Nanobody substitutions against an ArnR1-like winged helix-turn-helix protein

An arginine on a beta strand sits at the heart of this site, with a second arginine nearby, a leucine and a valine on the neighboring strand, and a serine and a tyrosine in the adjoining helix. The target is an ArnR1-like winged helix-turn-helix domain-containing protein from Sulfuracidifex, possibly just one domain of it, and the binder is a 122-residue nanobody. Every structure and outcome here is a prediction, and none rests on a binding measurement.

Target: MNRCRHDIVMDILISIKNGRRKITEICTSSNLPVDRGKKILDEMCRQGLVLNVNGEFRLSSKGYSWLEIYNMVEQYLTGGDEV

Starting nanobody: QVQLVESGGGLVQPGGSLRLSCAASGFILGIIEYGWYRQAPGKQRELVARFPVYGNTTYADSVKGRFTISGDNAKNTVYLQMNSLKPEDTAVYYCNALRELSPGSGRVEQYWGQGTQVTVSS

The predicted pose of the binder on its target:
């Protein structure tokens, strides 16, 4: 089943949060062809969501905030008691 | 602008333990990750452990189950507890920090300590 772009971006952020650093590791864990994953990662770096440190990717403070917002929205939409 | 000072190295017998410390000072706001690296004579510097602010700790396969990285925010200090030490762990151990220049900038600076020697021999 095809993912929307936001779901793909989220999968990449989760992959990096979990410790994947190299583009091949990130693409494998995000179920992406390397060529497509590279383009998405480059855009995410330009947006400041991830950081490229000598070919190894890290989660930025902005990328982490995006994950937190996404998780809060998901919790809210599933009828959780907390806001 | 950030200074990192390692301590706790020394000589230890195989099977022994050491606890390394890395004290951070200076402009430490914006640090997103601490790490421990090591370099044995004639070898390239290699990752030992990462301690990110945003994400999970990770370890090199060669040290998993034996080494533990942790932090003390009150002292701006990161530790590496090294158990079950082997002669292969002999190296200079370096503390590393990554600092994000500003949120969302996409820019990061790297800082290194001067290193502390760990020697494992009988």
């Amino acid at each position: 089943m095809n993912r929307c772009r936001h779901d793909i971006v989220m999968d990449i952020l989760i992959s990096i949060k979990n410790g994947r650093r190299k583009i091949t590791e990130i693409c494998t864990s995000s179920n992406l062809p390397v060529d497509r994953g590279k383009k998405i990662l480059d855009e995410m770096c330009r947006q400041g969501l991830v950081l490229n440190v000598n070919g190894e990717f890290r989660l930025s403070s902005k990328g982490y905030s995006w994950l937190e917002i996404y998780n809060m929205v998901e919790q809210y939409l599933t009828g959780g008691d907390e806001v | 602008q950030v200074q990192l000072v390692e301590s706790g190295g020394g000589l230890v017998q195989p099977g022994g333990s050491l606890r390394l410390s890395c004290a951070a000072s200076g402009f430490i706001l914006g640090i997103i990750e601490y790490g421990w690296y090591r370099q044995a004579p004639g070898k390239q510097r290699e990752l030992v452990a990462r301690f990110p602010v945003y994400g999970n700790t990770t370890y090199a396969d060669s040290v998993k189950g034996r080494f533990t990285i942790s932090g003390d925010n009150a002292k701006n200090t990161v530790y590496l507890q090294m158990n079950s030490l082997k002669p292969e762990d002999t190296a200079v151990y370096y503390c590393n920090a990554l600092r994000e220049l500003s949120p969302g900038s996409g820019r990061v600076e790297q800082y290194w300590g001067q290193g502390t020697q760990v020697t494992v021999s009988s």

Numbering is sequential along each chain, with no antibody scheme. Substitutions are always in the binder, and each step is compared with the parent, the best design so far.

The first step is I32V/T58D/P103V. In the binder, Ile32 of CDR1 grazes target Leu51 and Leu59, Thr58 of CDR2 rests on target Gly19, and Pro103 of CDR3 brushes target Ser61. The combination is predicted to be tolerated, with no real change, and the parent stays. Val32 settles against Leu51 and Val103 still only brushes Ser61, while Asp58 finds no steady partner and binder Asn56 loses its hydrogen bond to target Asn18. Gains and losses may cancel.

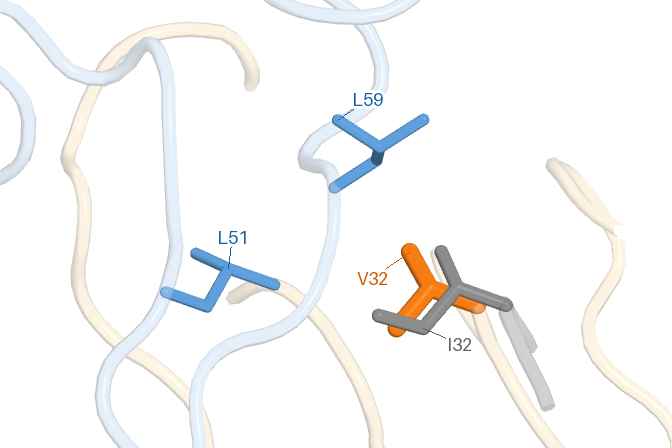
I32V beside target Leu51 and Leu59, with the old side chain gray, the new one orange and target residues blue. In every panel, a dashed line is a polar contact in that particular model; a bond that most other predictions lack is treated as absent in the text.

L98I alters a CDR3 leucine lying against target Val53 and Arg58, the central arginine. The variant is expected to bind about as tightly as the parent and is not kept. Ile98 holds both contacts, and binder Val108 now meets target Leu51. Either isomer seems to suit the valine and the arginine's aliphatic stem.

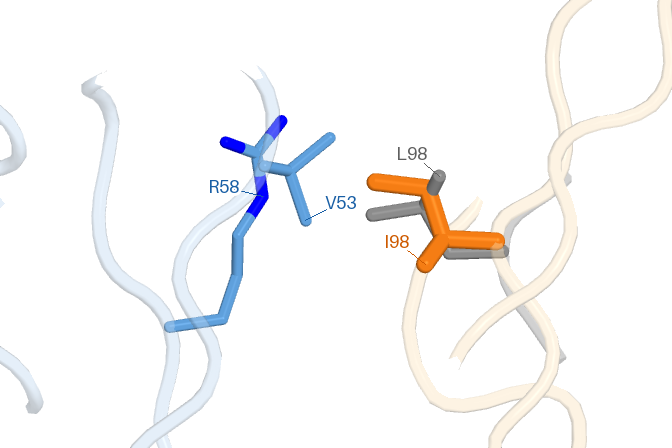
L98I with target Val53 and Arg58.

T58H/E100N changes the binder threonine on target Gly19 and a CDR3 glutamate that hydrogen-bonds to target Ser61, including its backbone. The pair is predicted to impair binding and is dropped. No reliable pose emerges. Asparagine is shorter and uncharged, so it may fail to keep those bonds, though His58 could also be responsible.

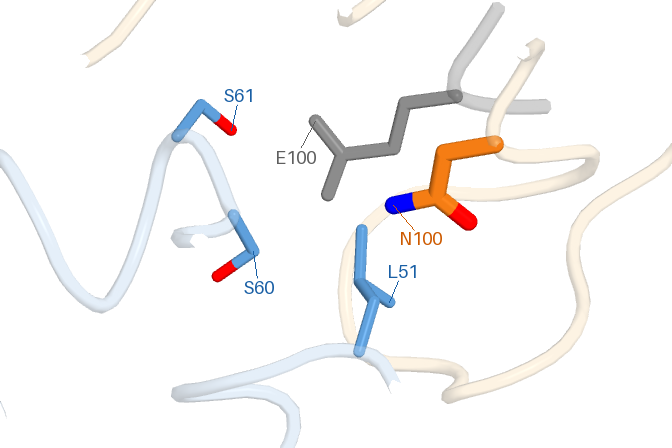
E100N near target Leu51, Ser60 and Ser61.

Next comes E33R/R50N/N56A. Binder Glu33 forms a salt bridge with target Arg58, and binder Arg50 lies against target Arg21 and Arg58 despite their shared charge. Binder Asn56 pairs backbones with target Lys17 and hydrogen-bonds to Asn18. This variant is expected to be a much weaker binder and is set aside. Its placement is uncertain, but turning a salt bridge into a repulsion is a plausible cause, which cannot be separated from the other changes.

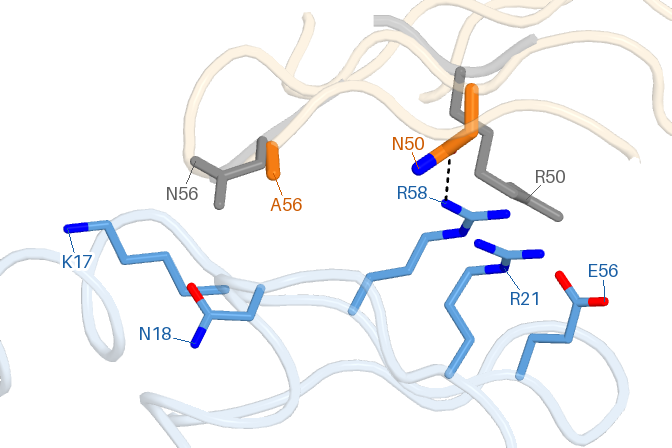
R50N and N56A with target Lys17, Asn18, Arg21, Glu56 and Arg58.

T58L/E100N returns to the binder residues that touch target Gly19 and Ser61. It is predicted to be damaging, so the parent stands. Again the pose is unreliable. Two different residues at binder position 58 give the same result alongside Asn100, which casts suspicion on the loss of Glu100 without proving it.

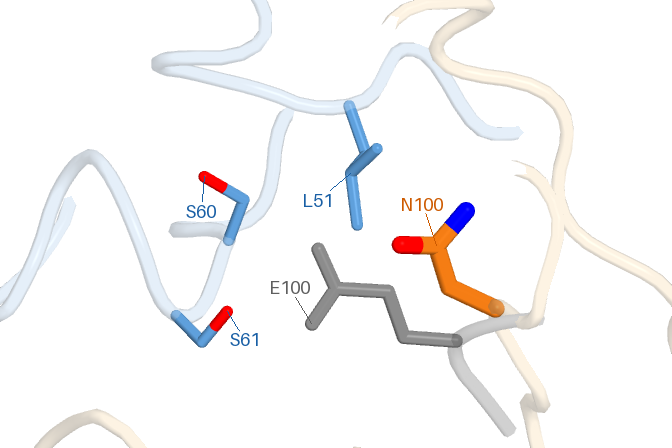
E100N beside target Leu51, Ser60 and Ser61.

Y54W/N56K acts on CDR2, where Tyr54 covers target Leu59, Ser60, Ser61 and Tyr64, and Asn56 engages target Lys17 and Asn18. The result is predicted to bind more tightly and becomes the parent. Trp54 lies on Ser60, Ser61 and Tyr64. Lys56 keeps the backbone bond to Lys17 and leans on Asn18 without hydrogen-bonding to it. The broader indole ring may cover the start of the helix better, but either substitution could supply the gain.

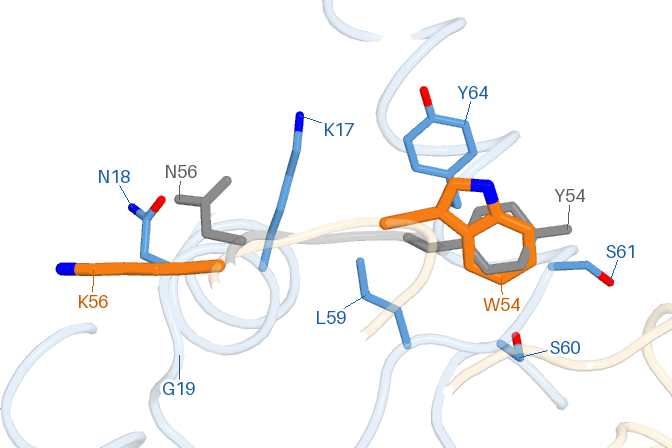
Y54W and N56K with target Lys17, Asn18, Leu59, Ser60, Ser61 and Tyr64.

L98K replaces the binder leucine, which in this parent rests on target Arg58. It is expected to reduce affinity sharply and is discarded. The variant has no dependable pose, but this lone substitution accounts for the loss. Probably it puts a positive charge against the arginine while removing a hydrophobic contact.

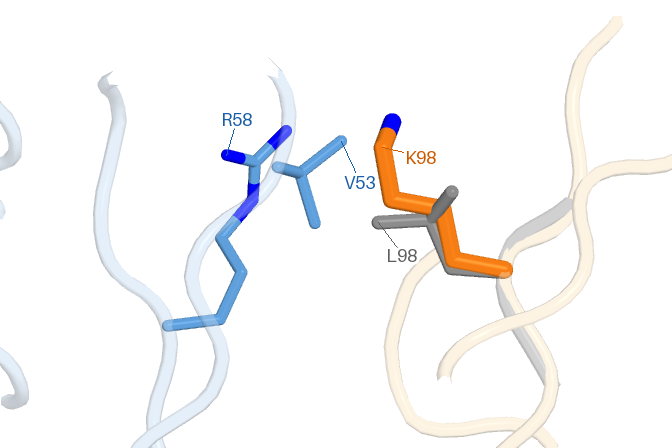
L98K, laid onto the parent's pose, with target Val53 and Arg58.

In W54F/G104T, the binder gives up the tryptophan on target Ser60, Ser61 and Tyr64, and a CDR3 glycine that skims target Gly48, Ser61 and Lys62. Binding is predicted to be weaker, and neither change is kept. Phe54 reaches the same residues plus Leu59, Thr104 skims only Gly48, and binder Leu98 regains target Val53. The contacts offer no clear explanation, though a smaller ring or a less flexible loop might.

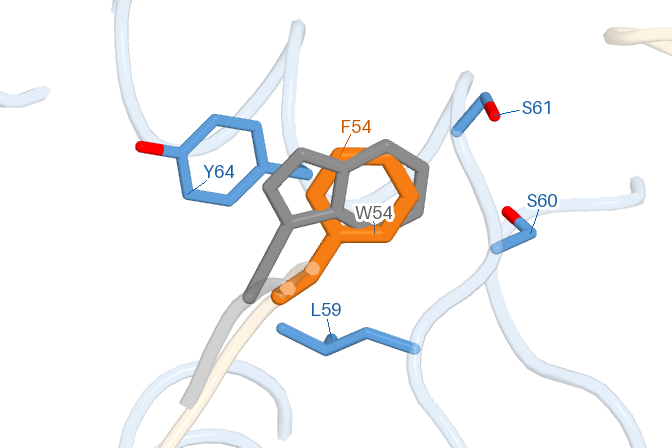
W54F against target Leu59, Ser60, Ser61 and Tyr64.

W54Y/L98Y puts tyrosines in place of that same tryptophan and the leucine on target Arg58. This is predicted to impair binding, leaving the parent unchanged. Tyr54 covers target Leu59, Ser60, Ser61 and Tyr64, and Tyr98 meets Val53 and Arg58. Touching more residues need not mean fitting them better, and either ring could be the poorer match.

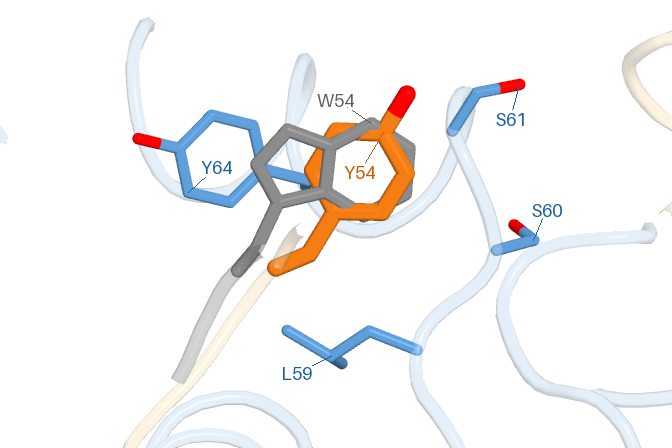
W54Y with target Leu59, Ser60, Ser61 and Tyr64.

L98I/P103Y/V108A lies wholly in CDR3, where Leu98 rests on target Arg58, Pro103 grazes Ser61 and Val108 grazes Val53. The set is predicted to be advantageous and is carried forward. Ile98 spans Val53 and Arg58, Tyr103 lies on target Ser61 and Lys62, and Ala108 sits on Leu51. Binder Glu100 and Gln110 also reach Leu51 and Val53, respectively, while binder Thr58 leaves target Gly19. The loop appears to seat more fully. L98I alone made little difference earlier, which hints at the other two substitutions or at the combination.

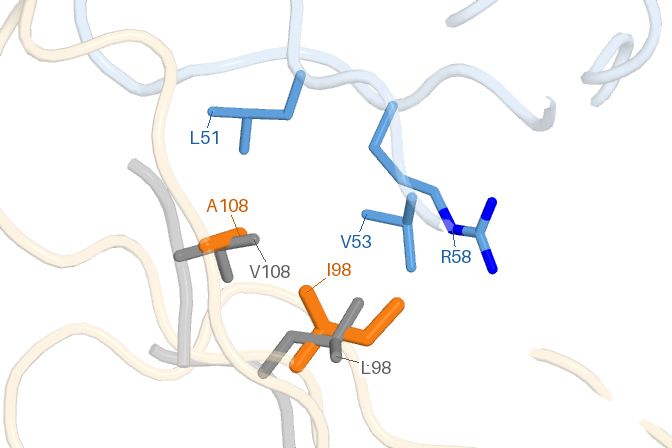
L98I and V108A with target Leu51, Val53 and Arg58.

I32V now appears alone, shortening an isoleucine that in this parent presses on target Leu51 and Arg58. The variant is expected to be a stronger binder and takes over as parent. Val32 retains only Leu51. Losing a methyl group may relieve crowding near Arg58. In the first step, any such benefit may have been masked by the accompanying substitutions or absent with the original loops.

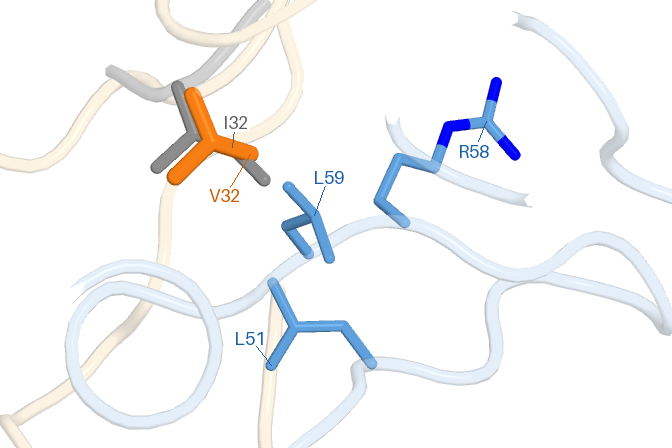
I32V among target Leu51, Arg58 and Leu59.

W54Y/K56D/Y103V changes binder Trp54, now on target Leu59 as well as Ser60, Ser61 and Tyr64, along with Lys56 on target Lys17 and Asn18, and Tyr103 on Ser61 and Lys62. It is expected to reduce affinity and is not adopted. Tyr54 keeps the same partners, but Asp56 retains only the backbone bond and Val103 hardly reaches Ser61. Thinner packing is a likely contributor.

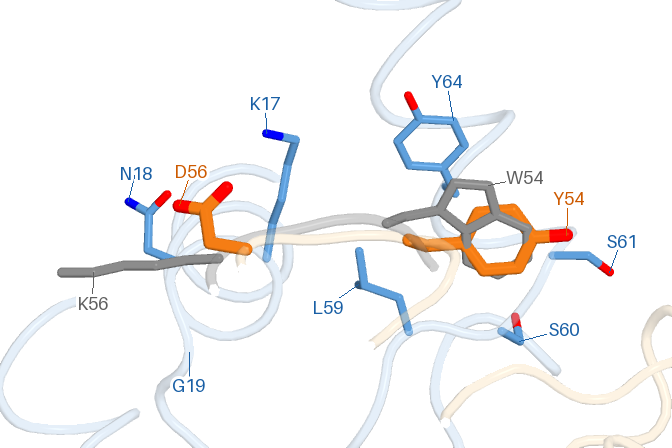
W54Y and K56D with target Lys17, Asn18, Leu59, Ser60, Ser61 and Tyr64.

W54Y/K56D makes the same CDR2 changes, at the contacts with target Leu59 to Tyr64 and with Lys17 and Asn18, while leaving binder Tyr103 alone. The design is predicted to bind more weakly, and the parent remains. Both new residues keep their predecessors' partners, so the contacts do not explain the drop, but it evidently does not require Y103V.

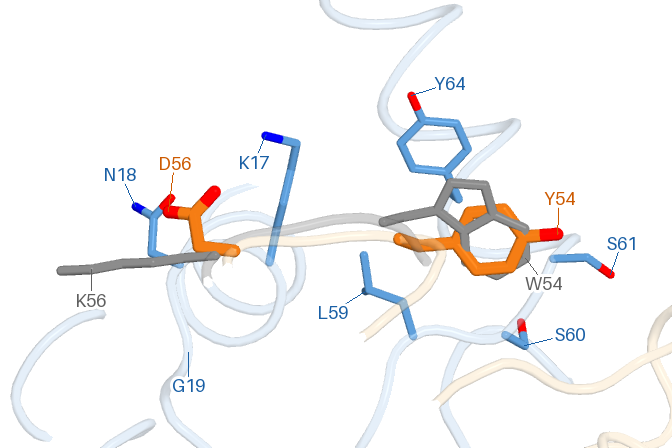
W54Y and K56D near target Lys17, Asn18, Ser61 and Tyr64.

W54Y/Y103W exchanges the binder's rings, the tryptophan on target Leu59, Ser60, Ser61 and Tyr64 and the tyrosine on Ser61 and Lys62. The swap is predicted to be damaging and goes no further. Each ring inherits the same partners. A larger ring at 103 brings no net rescue, and the loss of Trp54 is a recurring suspect.

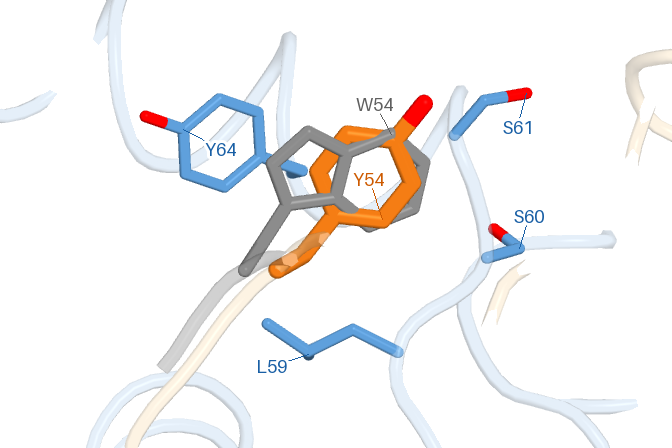
W54Y beside target Leu59, Ser60, Ser61 and Tyr64.

R50D/I98D introduces two acids. Binder Arg50 lies on target Arg21, close to Arg58, and forms a salt bridge with target Glu56, while Ile98 rests on Val53 and Arg58. The variant is expected to be a weaker binder and is left behind. Yet Asp50 forms a salt bridge with Arg21, Asp98 forms one with Arg58, and binder Gln110 gains a hydrogen bond to target Asn54. These may not repay the lost Glu56 pairing or the cost of stripping water from a carboxylate beside Val53.

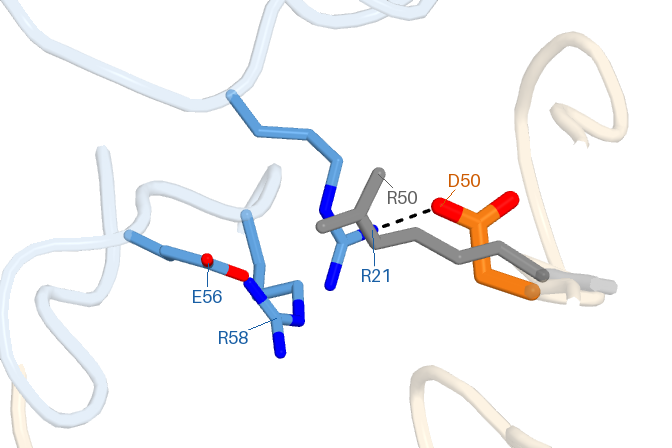
R50D with target Arg21, Glu56 and Arg58.

G55Y/G104R adds side chains to two binder glycines, one grazing target Lys17 and the other Gln47, Gly48 and Lys62. It is predicted to impair binding severely, so the parent is retained. Tyr55 lies on target Lys17 and Leu59, Arg104 skims Arg46, Gln47 and Gly48, and binder Gly106 pairs backbones with target Cys45. However, binder Lys56 loses its backbone bond to Lys17, Trp54 leaves Leu59, and Glu33 loses the salt bridge it has in the parent with Arg21. The added bulk seems to displace established contacts.

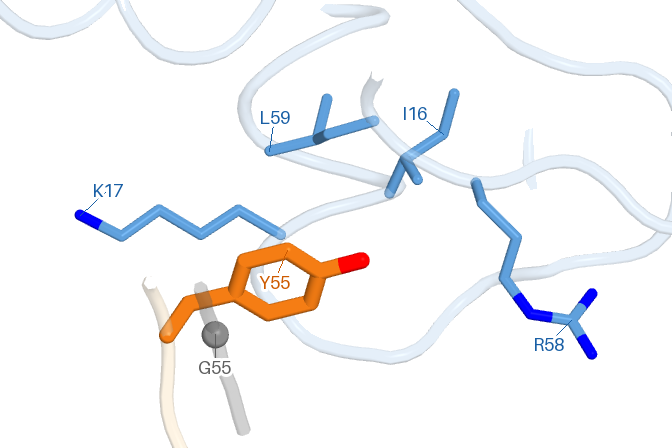
G55Y with target Ile16, Lys17, Arg58 and Leu59.

W54Y/A108V restores two starting residues, replacing the tryptophan on target Leu59, Ser60, Ser61 and Tyr64 and the alanine on Leu51. Affinity is expected to fall, and the changes are not kept. Tyr54 and Val108 hold the same partners, but binder Glu100 comes off Leu51. The valine may crowd it, or the smaller ring may again be responsible.

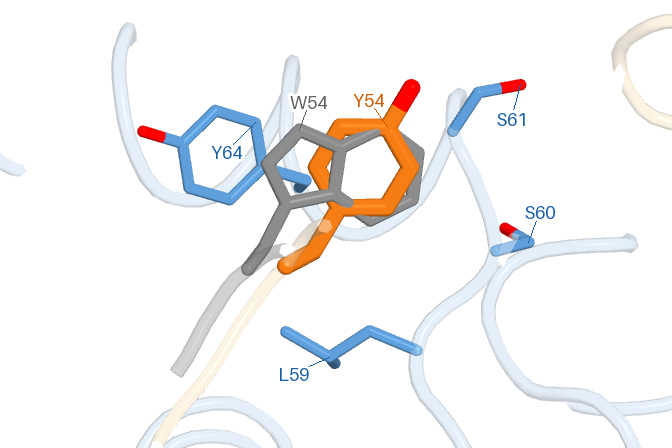
W54Y against target Leu59, Ser60, Ser61 and Tyr64.

The best design overall carries I32V/Y54W/N56K/L98I/P103Y/V108A. It is predicted to bind far more tightly than the starting nanobody, although its modelled interface is only moderately confident.

Final nanobody: QVQLVESGGGLVQPGGSLRLSCAASGFILGIVEYGWYRQAPGKQRELVARFPVWGKTTYADSVKGRFTISGDNAKNTVYLQMNSLKPEDTAVYYCNAIRELSYGSGRAEQYWGQGTQVTVSS

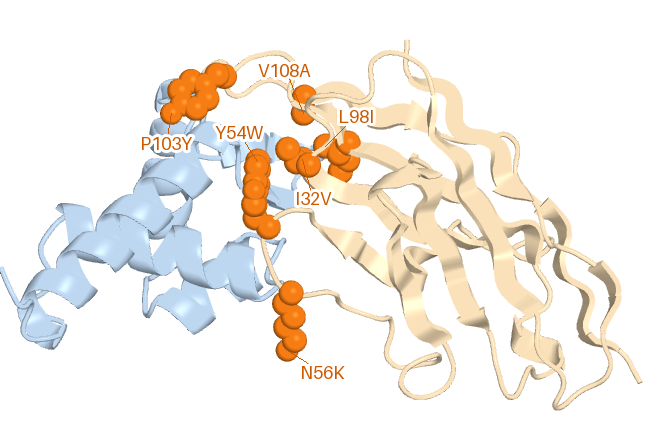
The final complex, with the target pale blue, the binder pale orange and side chains that differ from the start as orange spheres.

The predictions favor a binder that pairs an acid, Glu33, with target Arg21 and Arg58, and covers target Val53 and Arg58 with an aliphatic leucine or isoleucine at 98. Binder Arg50 can remain near those arginines, perhaps because it pairs with target Glu56. Target Leu51 appears to suit compact hydrophobic residues, Val32 and Ala108. Around the start of the helix, the favored arrangement is Trp54 across target Leu59, Ser60, Ser61 and Tyr64, Glu100 hydrogen-bonded to Ser61, and Tyr103 on Ser61 and Lys62. Binder Lys56 anchors the edge through its backbone bond to target Lys17.

The clearest thing to avoid is lysine at binder position 98. The predictions also disfavor variants with smaller rings at 54, arginine at 33, asparagine at 100, aspartate at 56 or at 50 and 98, and bulk in place of Gly55 and Gly104, although each of these is seen only alongside other substitutions.